# Mutating a nanobody against 7,8-dihydroneopterin aldolase

The starting design is a 117-residue nanobody that lays CDR2, CDR3 and several framework residues across helices and loops of its target, 7,8-dihydroneopterin aldolase from Bacteroidales.

Target sequence: MKSYIFLDRICFFAHHGVGEQETLAGNEFTVSLRLQVNIAPAMQTDDVADTVSYADVYEAVKAEMEVPSKLLEHVGGRIVKRLFGDFPQIENIELKLSKRNPPMGADIEAAGIEICISREATAIAT

Starting nanobody: QVQLQESGGGLVQPGGSLRLSCAASGSSVSGANMGWYRQAPGKQREPVAISYLDEPPLYAEPVKGRFTISRDNAQNKVYLQMNSLKPEDTAVYYCWLTDLEGDLGSWGQGTQVTVSS

Predicted structure:
């Protein structure tokens, strides 16, 4: 069995960006997560300790989103690192991080990054 | 984990000065990105100063020319020098940093700054 916990389209107002005015003014960001976690123990025990609490995941993501970075790639890296560190049960992370209505001169609704990464792959990067 | 403790706030008259301090433990302020946020009662946190590595600091428009962010690598501290203080600067001030490994420091209780006659 493969199982996942997800948080869909979490909205944040945050100060990520490369431009001075962009950074100081802030922008709307959206975070979506799909976390590979073996939930079979919790299916039997009905105990939150046997799974990953999506409320705890939200608080970890919120903490990282409150601190600015220039690049969404850097923010995404911080979120992935935090989640793997805080939640040992997570085997894989799928992250979508986007900035709404980016100041880039194009008529687009959002721009962003997607990360798909396993716990083993983070160890290889060092 | 990086842990942060803010200090140096207090009550000061308009036009006065304060120097806020942020002690970091668990990581070095050398090579870190860092900044200060403030939160007035009933309002959301807002950026005050942002110091990205190897770049000039960014300051929010209301504090430009009055506030200066700096770091002391030897004492592992981040500072915010606040001059020409105004009543609208009254808030709880919080520091943050991102270390070389990309870890976020914990937010402390903040330090209260009150500008009042």
């Amino acid at each position: 069995m493969k199982s996942y916990i997800f948080l869909d389209r979490i909205c944040f107002f945050a100060h990520h960006g490369v431009g001075e005015q962009e950074t100081l003014a802030g922008n709307e960001f959206t975070v979506s997560l799909r976390l590979q976690v073996n939930i079979a123990p919790a299916m039997q025990t009905d105990d939150v300790a046997d799974t990953v609490s999506y409320a705890d995941v939200y608080e970890a993501v919120k903490a990282e989103m409150e601190v600015p970075s220039k690049l969404l790639e850097h923010v995404g890296g911080r979120i992935v690192k935090r989640l793997f560190g805080d939640f040992p049960q997570i085997e894989n992370i799928e992250l979508k991080l986007s900035k709404r209505n980016p100041p880039m001169g194009a008529d687009i609704e959002a721009a962003g990054i997607e990360i798909c990464i396993s716990r083993e792959a983070t160890a290889i990067a060092t | 984990q990086v842990q942060l403790q803010e200090s140096g706030g207090g009550l000061v008259q308009p036009g006065g000065s304060l120097r806020l301090s942020c002690a970091a433990s668990g990581s070095s302020v050398s090579g870190a990105n860092m900044g200060w946020y403030r939160q007035a009662p009933g309002k959301q946190r807002e950026p005050v100063a942002i110091s990205y590595l190897d770049e000039p600091p960014l300051y929010a428009e209301p504090v430009k020319g009055r506030f200066t962010i700096s770091r002391d690598n030897a004492q592992n501290k981040v500072y915010l020098q606040m001059n020409s203080l105004k009543p609208e600067d009254t808030a709880v001030y919080y520091c943050w940093l991102t270390d070389l490994e990309g870890d976020l420091g914990s937010w402390g209780q903040g330090t209260q700054v009150t500008v009042s006659s």

Numbering runs sequentially along each chain and follows no antibody scheme. In the middle of the interface, the binder's Y37, I50, W96, L104 and W107 gather around target V67 and P68. On one side, CDR2 reaches target E20, T23, S69 and K70. On the other, CDR3 reaches target K81.

All structures and changes in binding described here are computed predictions, not measurements. Each step mutates the best design so far, called the template.

## 1. L58I

What happens when the binder's L58, resting against target E20 and T23, becomes isoleucine? The variant scores above the starting design and becomes the template. I58 keeps E20 and trades T23 for L24. Branching closer to the backbone probably helps it fit against that hydrophobic leucine.

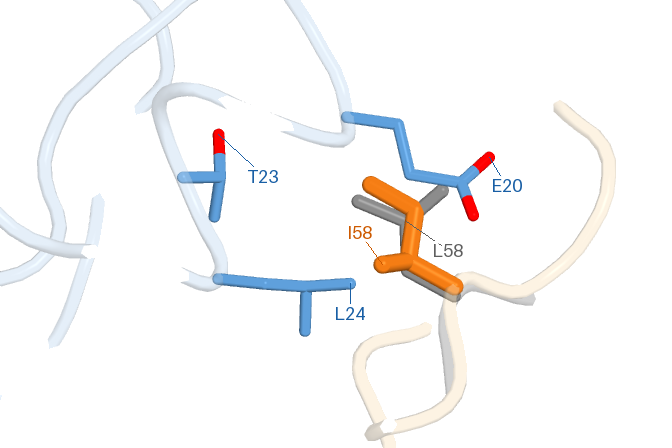
L58I beside target E20, T23 and L24, with the old side chain gray, the new one orange and the target's residues blue. These views use one predicted model apiece and draw its polar contacts as dashes; the text follows the consensus of the predictions, so the two can differ.

## 2. Y52T, E55D, I58P and E101R

The binder's Y52 lies against target S69 and K70, E55 forms a salt bridge with K70, I58 touches E20 and L24, and E101 has a backbone hydrogen bond to K81. What if all four change? Predicted binding is far worse, and the template stays. The variant cannot be placed reliably on the target, and no single mutation can be blamed from this step.

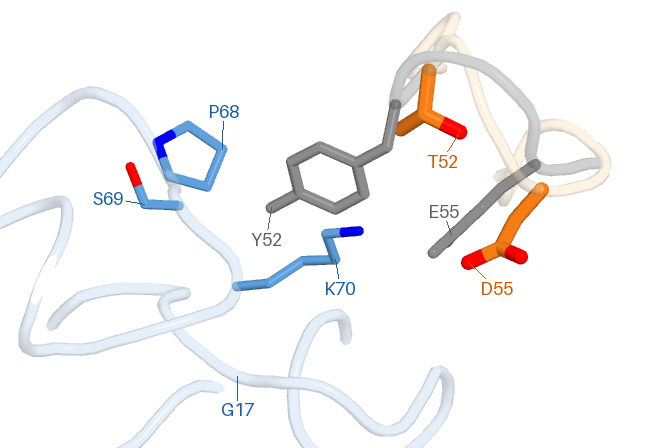
Y52T and E55D, laid onto the template's pose, near target P68, S69 and K70.

## 3. D103S

How does serine compare with the binder's D103, which forms a salt bridge with target K81? The two designs score about the same, so the template keeps D103. S103 only grazes K81, suggesting that the salt bridge adds little, as is common for charge pairs exposed to water.

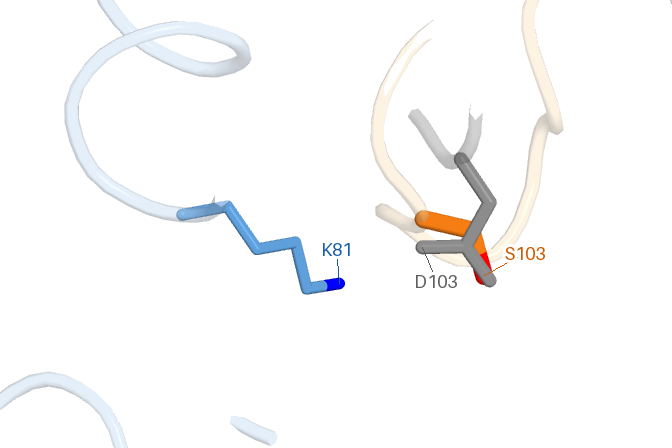
D103S beside target K81.

## 4. T98N

The binder's T98 only brushes target V67, H74 and R78. What does asparagine do here? It is predicted to impair binding severely and is dropped. No dependable pose emerges, so contacts cannot explain the loss. A polar amide may be hard to accommodate beside V67.

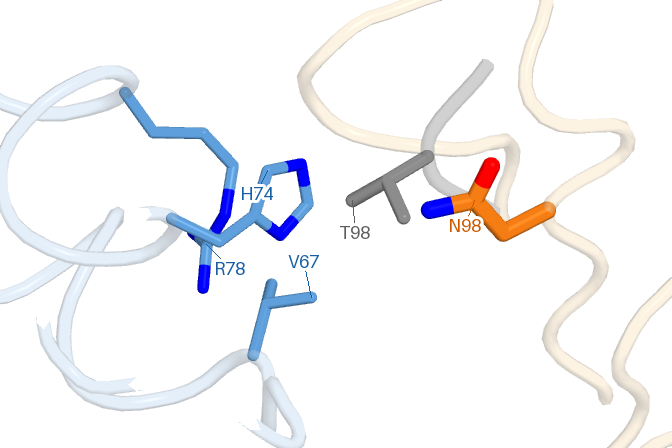
T98N among target V67, H74 and R78.

## 5. Y52T and E55D

What if just two mutations from step 2 are made, at the binder's Y52, against target S69 and K70, and E55, paired with K70? The variant scores far below the template, has no trustworthy pose and is discarded. Both side chains shrink and may no longer reach the target loop, though their effects are not separated here.

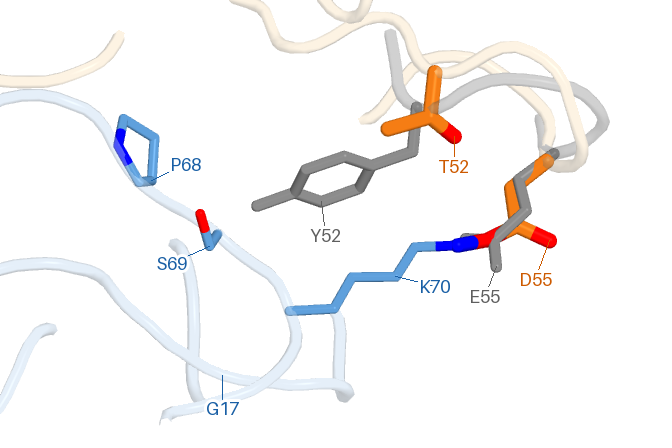
Y52T and E55D near target G17, P68, S69 and K70.

## 6. W96F

The binder's W96 covers target V67 and P68. How does a smaller aromatic ring fare? It is inferior by the score, and W96 stays. F96 touches the same pair, while binder L104 loses V67 and G105 gains a backbone hydrogen bond to target E64. Tryptophan probably covers this hydrophobic patch more fully.

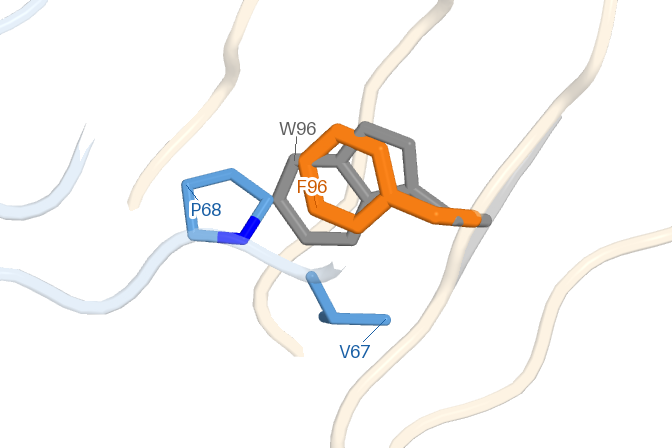
W96F beside target V67 and P68.

## 7. I58H

What follows when histidine replaces the binder's I58 against target E20 and L24? The variant is predicted to bind far worse, so I58 remains. Its placement is uncertain, but a flat, polar ring plausibly suits L24 less well than an aliphatic side chain does.

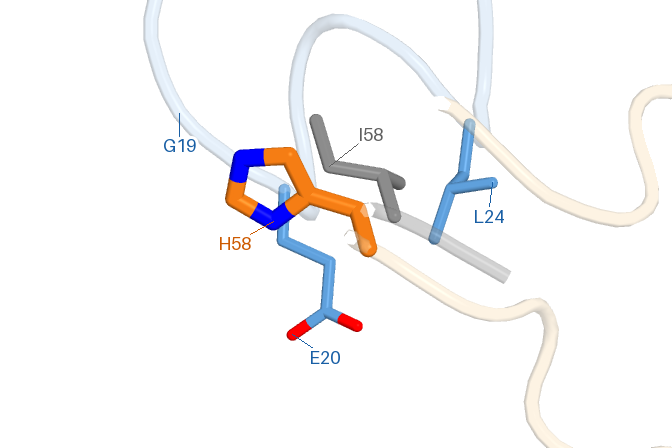
I58H near target G19, E20 and L24.

## 8. Y52D and I58V

The binder's Y52 meets target S69 and K70, and I58 meets E20 and L24. What do aspartate and valine do in their places? The pair scores far below the template and is set aside, with no reliable structure to inspect. Aspartate could in principle attract K70, but losing the ring may outweigh that. Valine's share is unknown.

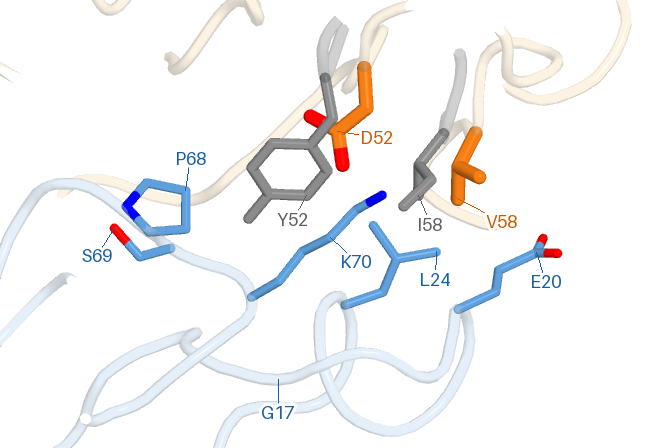
Y52D and I58V with target E20, L24, P68, S69 and K70.

## 9. Y52W

What does tryptophan do in place of the binder's Y52, beside target S69 and K70? It is predicted to improve binding and joins the template. W52 keeps both contacts and adds target P68, so its broader ring probably covers more of the loop. Nearby, binder P47 gains target L24 and I58 gains T23, while E55 no longer lies snugly against K70.

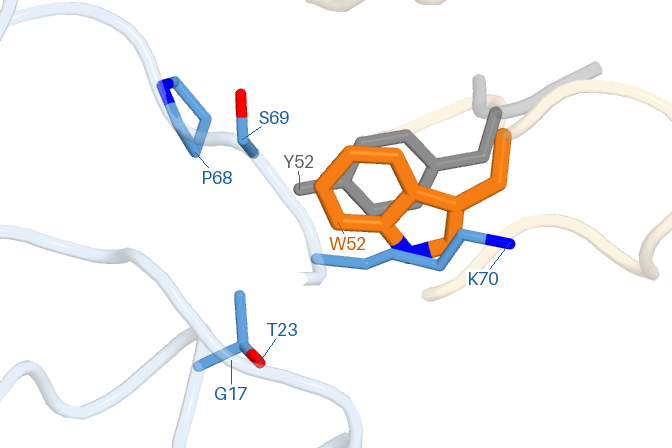
Y52W with target T23, P68, S69 and K70.

## 10. W52A

The binder's W52 spans target P68, S69 and K70. What if it becomes alanine? The variant is far inferior by the score, and W52 is retained. No convincing pose is found. This single mutation supports the inference that the earlier variants with small residues here suffer from losing the ring.

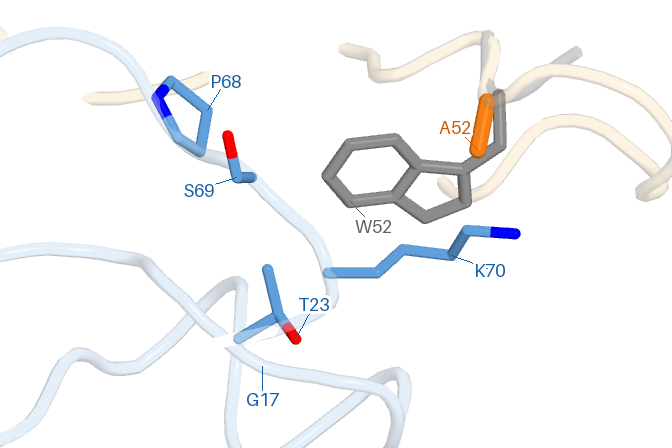
W52A, laid onto the template's pose, near target P68, S69 and K70.

## 11. Y59R, E101T, D103N and L104I

The binder's Y59 skims target E20 and L24, E101 and D103 engage K81, and L104 rests on A63, E64 and V67. How do these four mutations fare together? They are predicted to impair binding, and none is kept.

R59 remains peripheral, T101 keeps the backbone hydrogen bond, and N103 replaces the salt bridge with a hydrogen bond. I104 trades target A63 for R78. Altered packing or the loss of negative charge near K81 could contribute, but neither is isolated.

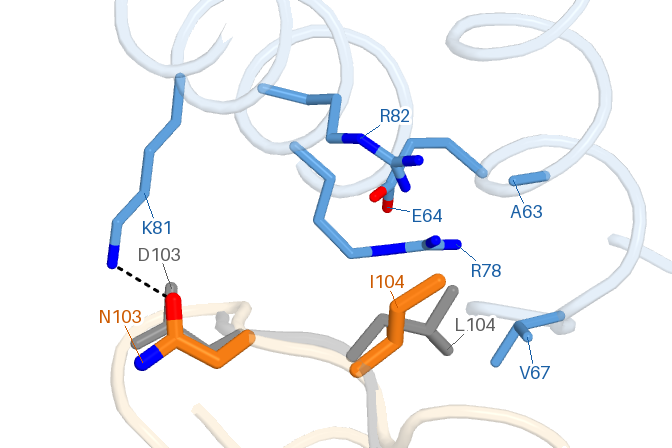
L104I and D103N with target A63, E64, V67, R78 and K81.

## 12. G102A and L104F

What if the binder gains bulk at G102, lightly touching target H74 and R78, and at L104, against A63, E64 and V67? The variant scores below the template, which stands.

A102 grazes target K81, and F104 moves to K81 and R82. Binder Y37 loses its hydrogen bond to the backbone of target E66. New contacts from binder T98, G105 and W107, to target V67, E64 and E66 respectively, apparently do not make up for the rearrangement.

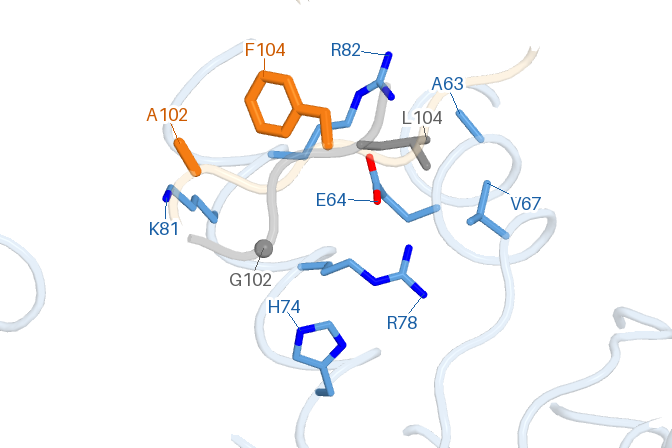
L104F and G102A with target A63, E64, V67, K81 and R82.

## 13. I50P and Y59F

The binder's I50 sits against target P68, while Y59 hardly reaches E20 and L24. What do proline and phenylalanine change? The variant is predicted to bind worse and is left behind. P50 touches target T23 instead of P68, binder I58 loses T23, and F59 stays marginal. Proline may cost useful packing or distort the strand, although it is not tested alone.

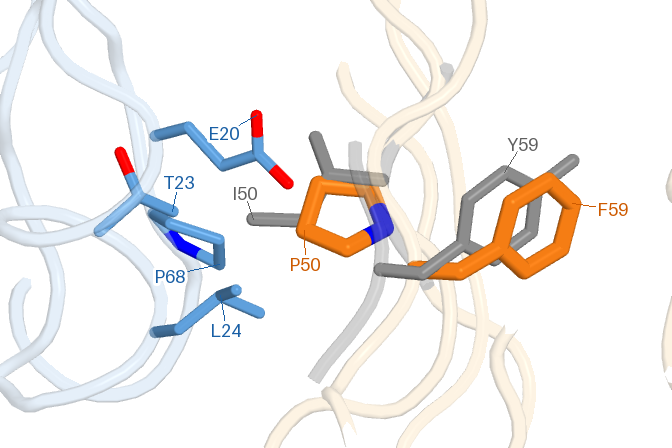
I50P and Y59F with target E20, T23, L24 and P68.

## 14. M34V, T98L, D103F and G105P

The binder's M34 and G105 make no lasting target contact, T98 now leans on target R78, and D103 pairs with K81. What comes of changing all four? The result is superior by the score and becomes the template.

F103 lies across target H74, G77, R78 and K81, P105 meets E64 and V67, and L98 keeps R78. V34 stays off the interface. Binder A60 gains target L24, W107 gains E66 and G102 makes a backbone hydrogen bond to K81, while L104 lets go of E64 and V67. Arginine and lysine have long carbon stems, so nonpolar packing along them may explain the gain, but the credit belongs to the group.

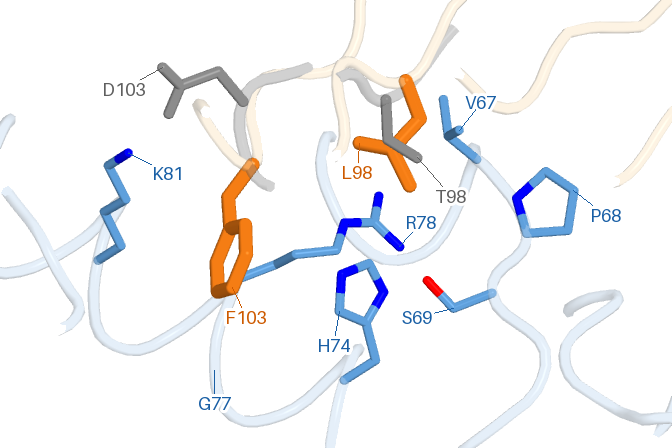
D103F and T98L with target V67, H74, G77, R78 and K81.

## 15. L98Y and G102L

The binder's L98 touches target R78, and G102 has its backbone hydrogen bond to K81. How do tyrosine and leucine compare? The pair is predicted to bind better, and both enter the template. Y98 reaches target V67 and H74 as well as R78, whereas L102 has no persistent contact. The ring's wider coverage is the likelier cause, though leucine could affect the loop's shape.

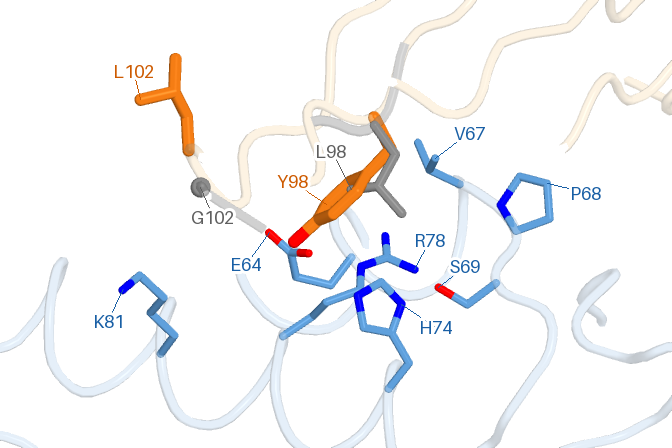
L98Y and G102L with target V67, H74, R78 and K81.

## 16. I50V, W96F, L102E and F103L

The binder's I50 touches target P68, W96 covers V67 and P68, F103 now rests on K81, and L102 is free of the target. What is the effect of mutating them together? The variant scores far below the template and is dropped. Without a credible pose the cause is uncertain, but shrinking three contact residues may thin the packing too much. W96F is already unfavorable alone in step 6.

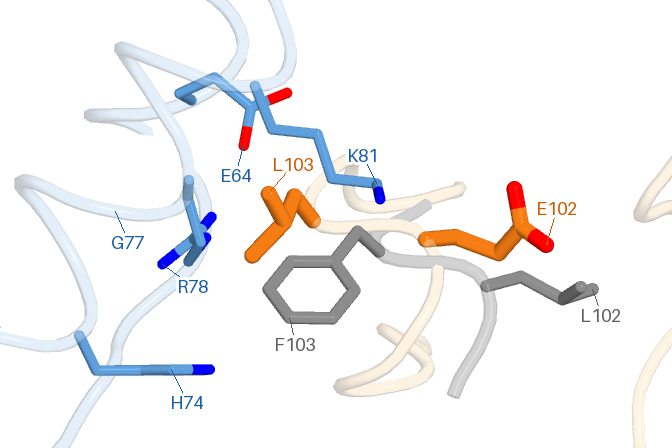
F103L and L102E, laid onto the template's pose, near target H74, G77, R78 and K81.

## 17. E55P, W96E, Y98N and F103G

The binder's E55 pairs with target K70, W96 covers V67 and P68, Y98 meets V67, H74 and R78, and F103 touches K81. How does this set of mutations fare? It is predicted to impair binding greatly, and the template is unchanged. The variant has no well-defined placement. Removing three rings and a salt bridge, while putting a charge beside a hydrophobic patch, probably dismantles much of the interface.

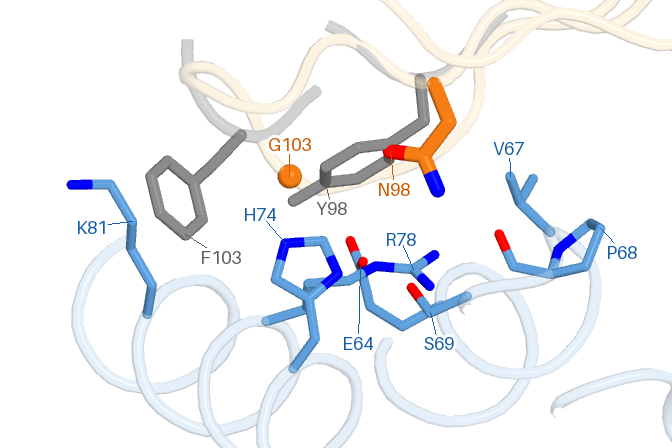
Y98N and F103G, laid onto the template's pose, near target V67, H74, R78 and K81.

## The final design and what the target favors

The best design comes from step 15 and scores far above the start, with a confidently predicted interface. It carries M34V, Y52W, L58I, T98Y, G102L, D103F and G105P.

Final nanobody: QVQLQESGGGLVQPGGSLRLSCAASGSSVSGANVGWYRQAPGKQREPVAISWLDEPPIYAEPVKGRFTISRDNAQNKVYLQMNSLKPEDTAVYYCWLYDLELFLPSWGQGTQVTVSS

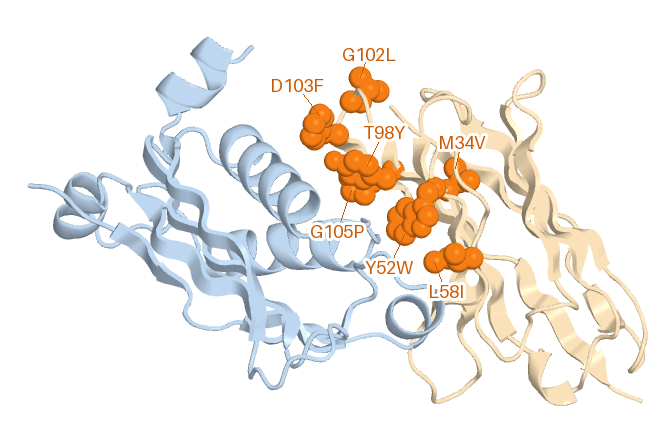
The final complex, with the target pale blue, the binder pale orange and side chains that differ from the start as orange spheres.

The predictions favor large aromatic side chains around the target's V67–K70 loop: tryptophan at binder positions 52 and 96, each supported by single mutations, and tyrosine at 98, extending toward target H74 and R78. At binder position 58 they favor aliphatic isoleucine against target L24.

Less directly, grouped mutations support binder I50 against target P68, F103 against K81, and P105 against E64 and V67. Binder E55 and K64 keep salt bridges to target K70 and E20, but neither is tested alone, and the starting bridge to K81 appears dispensable.

The predictions disfavor small residues at binder position 52, a smaller ring at 96, histidine at 58 and asparagine at 98. Proline at 50 and replacements for L104 also deserve caution, though they appear only in combinations. Despite the many charges on this site, the predictions chiefly favor broad, well-fitted nonpolar contact.